# Mutating a minibinder against a PadR-family regulator

The target was the transcription regulator PadR N-terminal domain-containing protein from Actinomycetes.

Target sequence: MRRRPDTLLHIEVSILAAGVDLRREGATTFYGFSIAKEIREREGARRLTAHGTLYKALDRMERAGLLASCWEDPLVAARERRPRRRLYEVTSAGEQALAKAQAERPRSTPRPAEGLAGL

Starting binder sequence: EPLGKKLYKKFKKEHPKYYKRYKKLQKKLGEVLIFARDLLSGYLDELKKKGSNSKEAIDKLYENFSKDMKDVIKEPEKQ

Modelled complex:
Amino acid sequence: MRRRPDTLLHIEVSILAAGVDLRREGATTFYGFSIAKEIREREGARRLTAHGTLYKALDRMERAGLLASCWEDPLVAARERRPRRRLYEVTSAGEQALAKAQAERPRSTPRPAEGLAGL
Amino acid sequence: EPLGKKLYKKFKKEHPKYYKRYKKLQKKLGEVLIFARDLLSGYLDELKKKGSNSKEAIDKLYENFSKDMKDVIKEPEKQ
């Protein structure tokens, strides 16, 4: 293939994988803190993703259609006495891009332990 | 403030290289403060959900926030 690499950057794969996991846990959306925390937890106690890298990736991925975003309901933010958050969710295109990236670099799954796949 | 604006115009004119560096740092500071706001509000939300305001919970929050802020300050140039 002579196309420029159009594969996802590591941070983009991390965001998509973490966003999908958060959705499975019942969080249909995420924001800067929650996705950064999920990425850190998924990838071991590594340092939190640098803010500039994270927010640039979120913006780039939204423009590319891998994420959708909206402002939090202002009534929720007011009741919580905090600023409104920018909420993101993984789109179908984002899920497809993640699946493609994982197929090209499959995660090591040494053994499908019965019922422990949620590890 | 009127004095600050006049001072900035003089600074820009007389020291354009330092002014450009100052504006770059100011922009960077703004980005860090936005992230700090998200971090603090997120950690406070976790504390609220646990229903605890014990000294141990507050100390842990402070330690986590401080560590994350230290890492954020260190990392912005790597892309």

Every structure and binding outcome here came from computation, and none was measured in an experiment.

## Step 1: p.Gln79Met

The binder's last residue, Gln79, was changed to methionine. The starting design, which served as the first parent, could not be placed reliably on the target, so this loop residue had no assignable contacts.

The mutation was predicted to be neutral. Met79 formed no lasting contact with the target, so the added hydrophobic surface probably had nothing to pack against.

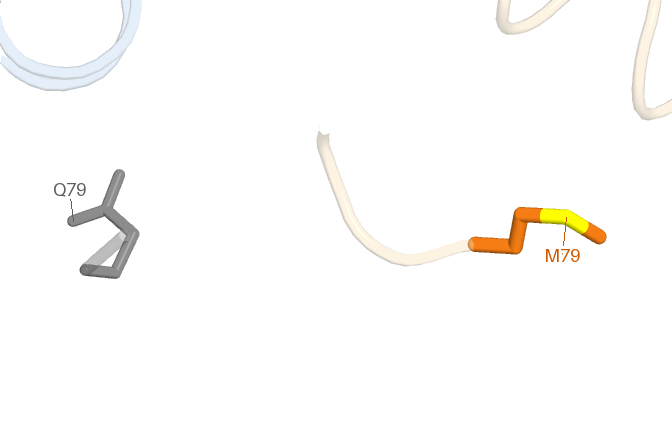
Binder mutation p.Gln79Met, with the old side chain gray and the new one orange; target residues, blue in close-ups, are too distant to appear here. Each close-up shows one of several predicted models, with close polar atoms joined by dashes; the text goes by what most predictions agree on, which may be fewer bonds.

## Step 2: p.Asp38Ile

Isoleucine replaced Asp38 in binder helix 3, a residue whose partners were unknown in the parent.

The predicted effect was negative. The mutant had no dependable binding mode either, so contacts could not explain the result. Losing the carboxylate or adding a β-branched side chain to a helix might have contributed.

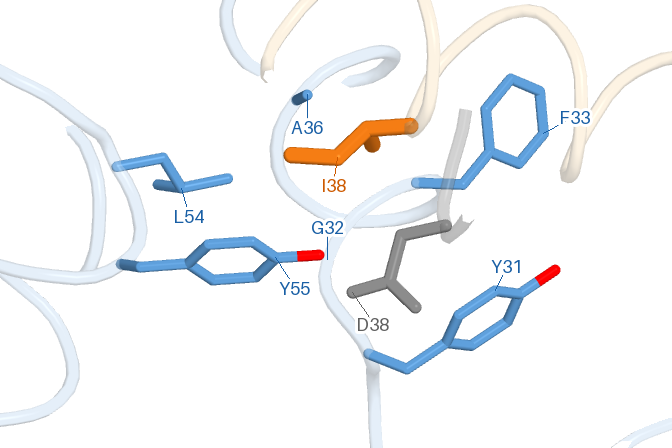
Binder mutation p.Asp38Ile, shown with target residues including Tyr31, Gly32, Phe33 and Tyr55.

## Step 3: p.Ser66Asp

Ser66, in binder helix 4 and without defined target contacts, became aspartate.

Affinity was expected to stay about the same. The binder's placement remained uncertain, which suggested that an extra negative charge here did little to orient it.

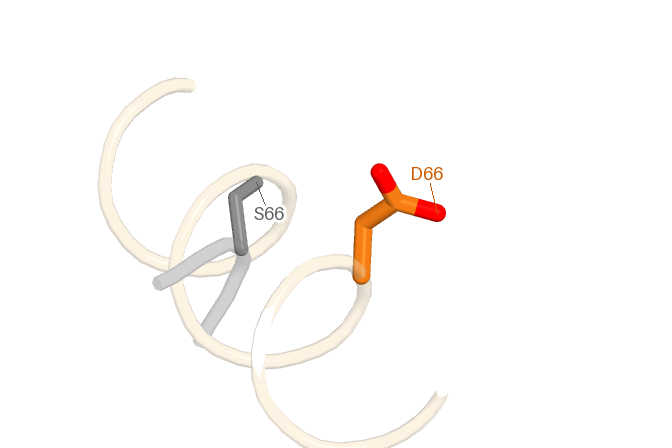
Binder mutation p.Ser66Asp, with no target residue near enough to show.

## Step 4: p.Asp71Gln

This step exchanged Asp71 in binder helix 4 for glutamine, trading an acid with no identifiable partner for a longer, uncharged amide.

The mutation was predicted neither to stabilize nor to destabilize the complex. No trustworthy arrangement of the two chains emerged, leaving no contacts to interpret.

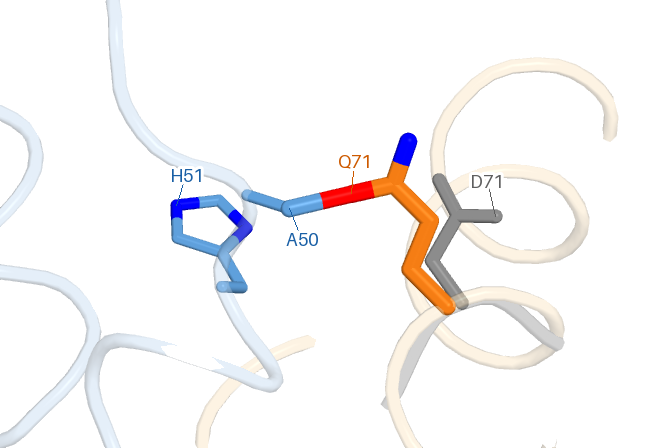
Binder mutation p.Asp71Gln, shown with target Ala50 and His51.

## Step 5: p.Glu14Lys

The charge of Glu14 in binder helix 1 was reversed with a lysine. What the glutamate touched, if anything, was unresolved.

Predicted binding was essentially unchanged. The mutant also lacked a well-defined position on the target, and nothing suggested that the sign of this charge mattered.

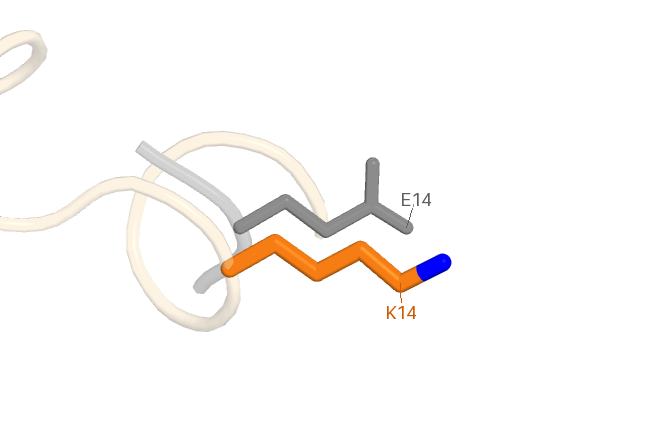
Binder mutation p.Glu14Lys, with no target residue in range.

## Step 6: p.Val72Phe

Val72 in binder helix 4, whose contacts could not be read from the parent, was enlarged to phenylalanine.

The predicted effect was neutral, and valine was retained. Phe72 did rest against target His51, a reasonable partner for an aromatic ring, but that contact was apparently insufficient to improve the complex as a whole.

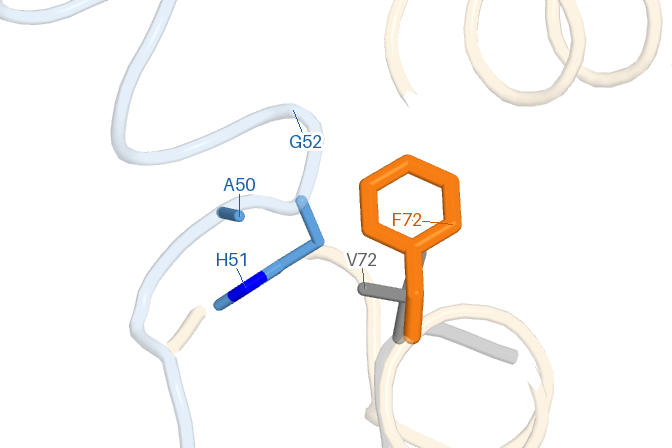
Binder mutation p.Val72Phe, shown with target Ala50, His51 and Gly52.

## Step 7: p.Asp38Met

Binder Asp38, with no established partners in the parent, was mutated again, this time to methionine.

This was predicted to impair binding, and it gave no reliable interface to inspect. Methionine is unbranched and comfortable in helices, so β-branching could not account for both results at this position. The simpler inference was that the aspartate supplied something hydrophobic side chains could not.

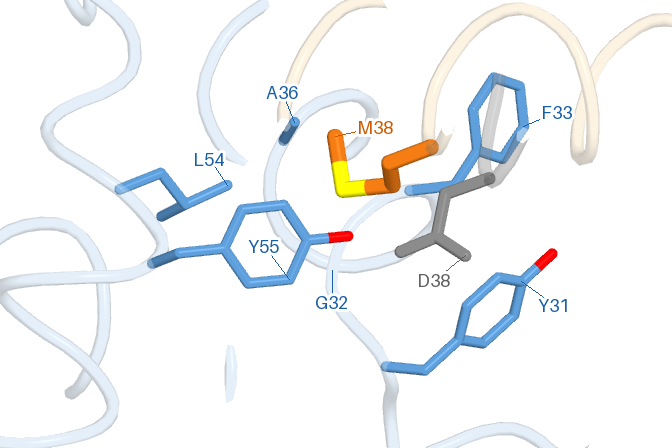
Binder mutation p.Asp38Met, shown with target residues including Tyr31, Gly32, Phe33 and Tyr55.

## Step 8: p.Asp68Ser

Serine took the place of Asp68 in binder helix 4, another residue whose surroundings in the complex were undefined.

No real change in affinity was expected. Removing this charge left the binding orientation unsettled, so no structural reason could be given.

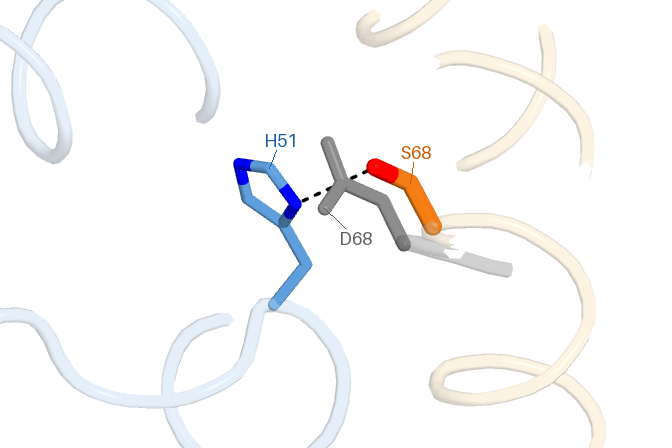
Binder mutation p.Asp68Ser, shown with target His51.

## Step 9: p.Glu46Arg

Glu46 in binder helix 3 was switched to arginine. The parent offered no dependable picture of the glutamate's contacts.

The mutation was predicted to be deleterious, and the starting design remained the parent. The mutant's contacts were equally uncertain. Because the target is rich in arginine, charge repulsion was one possible cause.

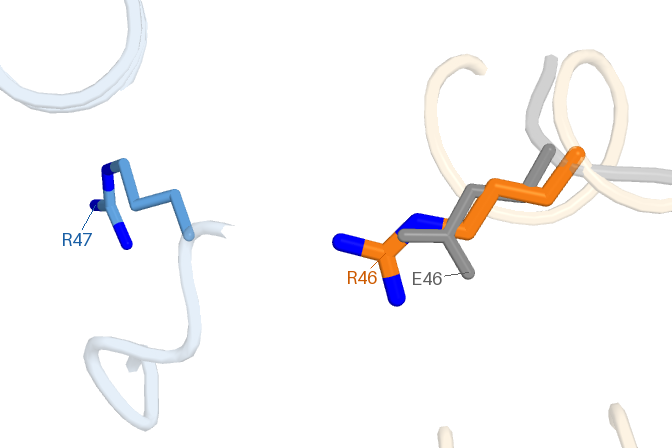
Binder mutation p.Glu46Arg, shown with target Arg47.

## Step 10: p.Arg37Glu

Arg37 in binder helix 3 was switched to glutamate. The arginine had no assignable partners in the parent.

The predicted effect was large and positive, and this variant became the parent. The binder now took up a defined position, with Glu37 lying against target Pro83. That proline sits in a strongly basic loop, flanked by target Arg81, Arg82, Arg84, Arg85 and Arg86. Glu37 made no modelled salt bridge, so the likely explanation was broader electrostatics: an arginine would be repelled by this loop, whereas an acid could approach it comfortably.

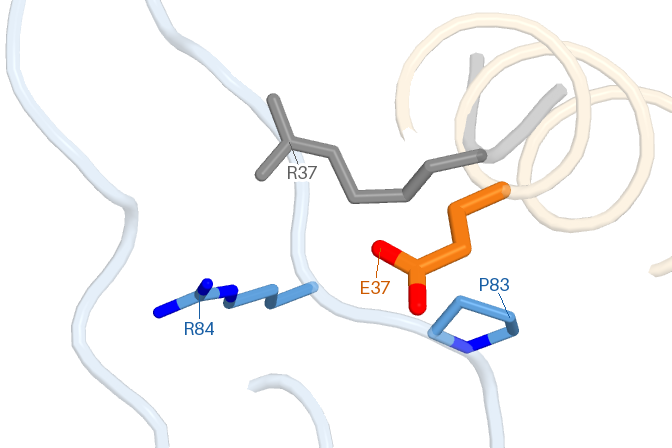
Binder mutation p.Arg37Glu, shown with target Pro83 and Arg84.

## Step 11: p.Val32Ser

Val32, in the binder loop between helices 2 and 3, became serine. The valine had made no consistent contact with the target.

The mutation was expected to enhance affinity and was carried forward. Ser32 formed a backbone hydrogen bond with target Arg86. Elsewhere, binder Leu33 gained packing against target Tyr55, binder Ser41 hydrogen-bonded to target Arg82, and binder Asp45 formed a salt bridge with target Arg85.

Since the new bond at position 32 involved the backbone, the hydroxyl itself may not have been decisive. A smaller, unbranched residue plausibly let the loop and the following helix settle more closely against the target.

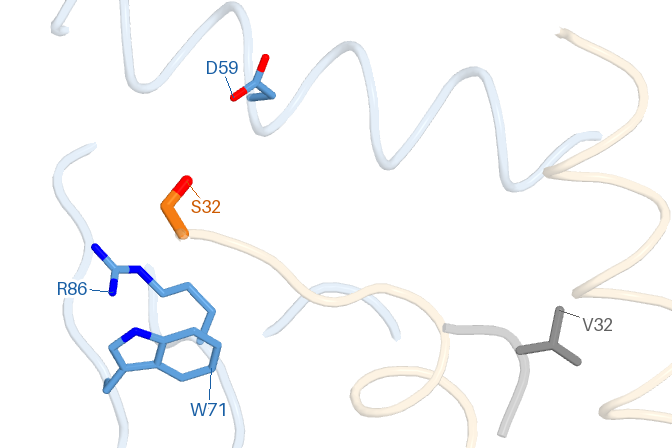
Binder mutation p.Val32Ser, shown with target Asp59, Trp71 and Arg86.

## Step 12: p.Leu29Tyr

Tyrosine was substituted for Leu29 in binder helix 2, where the leucine had leaned against target Asp59.

This was predicted to destabilize the complex severely, so leucine stayed. Tyr29 lay against target Lys56 instead, and helix 3 changed its contacts too. Binder Asp38 lost its packing with target Gly32 and its hydrogen bond to the backbone of target Phe33, while picking up contact with target Tyr31. Binder Ser41 traded its hydrogen bond to target Arg82 for packing against Arg85. The bulky ring probably shifted the binder enough to spoil polar contacts some distance away.

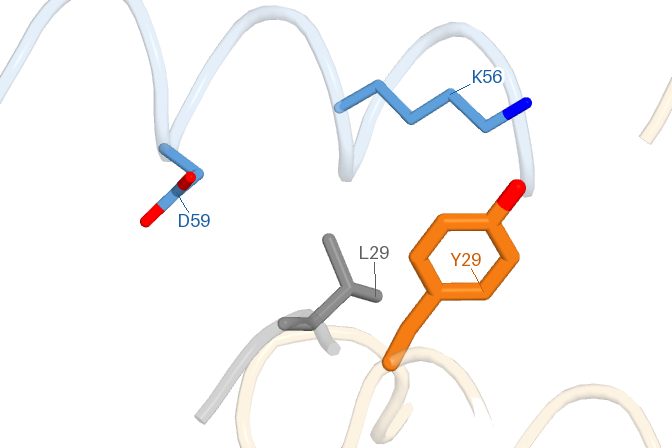
Binder mutation p.Leu29Tyr, shown with target Lys56 and Asp59.

## Step 13: p.Pro76Phe

Pro76, near the end of binder helix 4, was changed to phenylalanine. The proline had no persistent target partner.

The mutation was predicted to improve binding, giving a new parent. Phe76 packed against target Tyr55 and Lys56, and neighbouring binder Glu75 also came to rest on that lysine. The ring likely helped by reaching an aromatic and aliphatic surface that proline had left uncovered. Removing a proline may also have relaxed the helix end.

Other changes were mixed. Binder Leu33 lost contact with target Tyr55, and binder Ser41 lost its hydrogen bond to target Arg82. A like-charge approach between binder Asp45 and target Glu80 disappeared, while another arose between binder Lys49 and target Lys37.

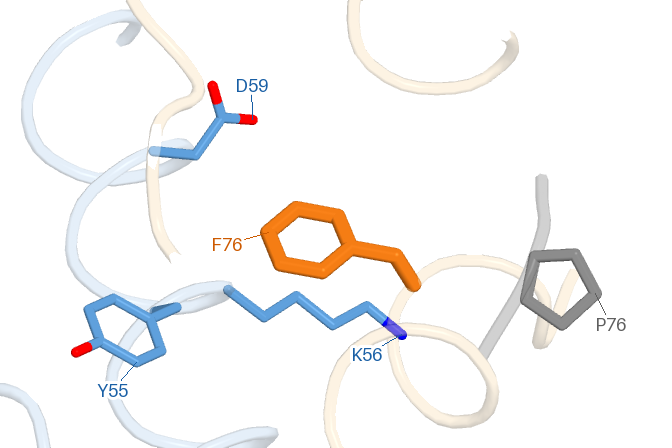
Binder mutation p.Pro76Phe, shown with target Tyr55, Lys56 and Asp59.

## Step 14: p.Leu39His

Histidine replaced Leu39 in binder helix 3, which had been nestled against target His51 and Tyr55.

The change was expected to reduce affinity sharply and was not kept. His39 touched target Phe33 and His51 but no longer Tyr55. Next door, binder Asp38 lost its hydrogen bonds to the backbone of target Gly32 and Phe33, along with its packing against Gly32. Binder Asp45 also moved back near the like-charged target Glu80.

A flat, polar imidazole was probably a poor substitute for leucine in this hydrophobic contact. As in step 12, a large predicted loss coincided with disruption around Asp38, which suggested that the aspartate acted as an anchor and fitted the results of steps 2 and 7.

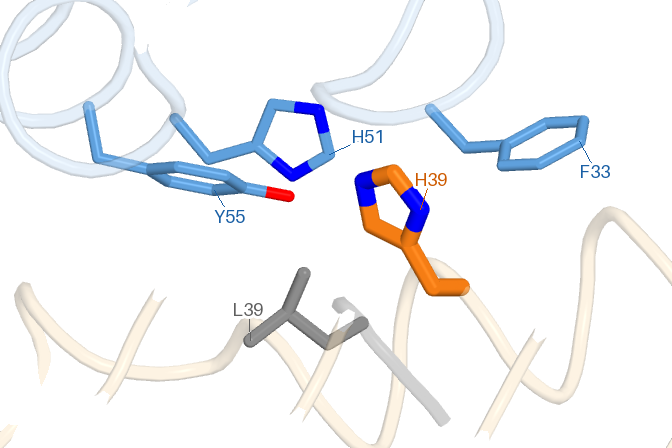
Binder mutation p.Leu39His, shown with target Phe33, His51 and Tyr55.

## Step 15: p.Gln79Ser

The binder's terminal Gln79, which did not steadily engage the target in the parent, was shortened to serine.

The predicted effect was negligible, and the parent was unchanged. Ser79 found no regular partner either. Together with the methionine in step 1, this implied that the terminus contributed little to the interface.

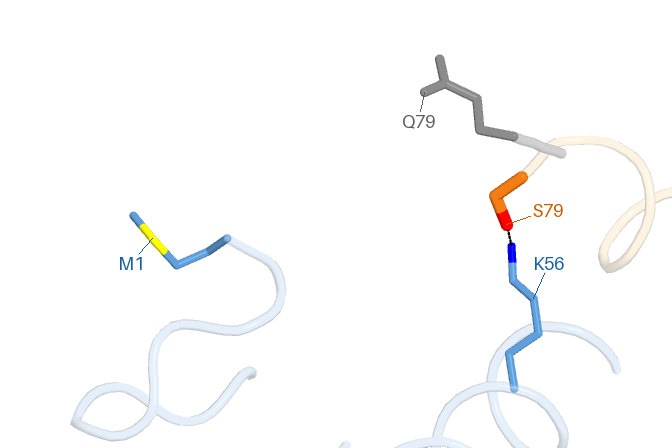
Binder mutation p.Gln79Ser, shown with target Met1 and Lys56.

## Step 16: p.Asp68Leu

Asp68 in binder helix 4, which only grazed target His51, was mutated to leucine.

This was predicted to be neutral and was not carried forward. Leu68 packed against target His51, but binder Leu39 lost its own contact with that histidine, and binder Asp45 again approached target Glu80. The new packing seemed to replace an existing contact without a net gain.

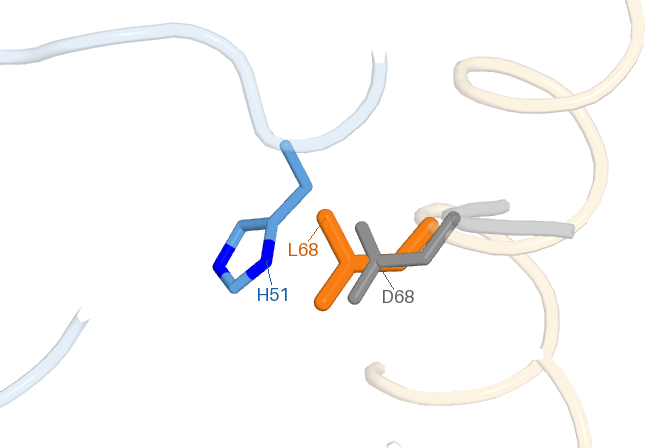
Binder mutation p.Asp68Leu, shown with target His51.

## The highest-ranked design

The best variant was p.Val32Ser/p.Arg37Glu/p.Pro76Phe. It was predicted to bind far better than the starting design, with a confidently modelled interface.

Final binder sequence: EPLGKKLYKKFKKEHPKYYKRYKKLQKKLGESLIFAEDLLSGYLDELKKKGSNSKEAIDKLYENFSKDMKDVIKEFEKQ

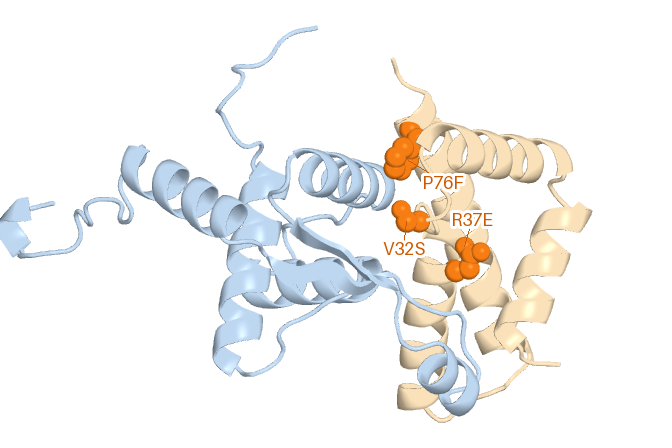
The whole final complex, with the target pale blue, the binder pale orange and the side chains that differ from the start as orange spheres.

## What the predictions favored for this target

Binder helix 3 formed the centre of the modelled interface. Its Asp38 hydrogen-bonded to the backbone of target Gly32 and Phe33 and to target Tyr55, while its Leu39 packed against target His51 and Tyr55. The predictions favored keeping this short acid and its aliphatic neighbour. Binder Phe35 also covered target Tyr55, and binder Tyr43 and Glu46 lay against target Phe33, although positions 35 and 43 were never varied.

Along the target's arginine-rich loop, the predictions favored an acid at binder position 37, beside target Pro83, and a small residue at position 32. In the final model, binder Ser32 and Ile34 both packed against target Trp71 and Arg86, and binder Ser41 hydrogen-bonded to target Arg85. In helix 2, leucine was preferred to tyrosine at position 29, which made a backbone hydrogen bond with target Arg63.

On binder helix 4, an aromatic ring was favored at position 76, against target Tyr55 and Lys56. Binder Glu75 added a salt bridge to that lysine, and valine sufficed at position 72, against target His51, Gly52 and Tyr55.

The predictions argued against arginine at binder positions 37 and 46, hydrophobic replacements for Asp38, a bulky ring at 29 and a polar ring at 39. Larger hydrophobic residues at 68 or 72, and the mutations tried at 14, 66, 71 and 79, offered no clear predicted advantage.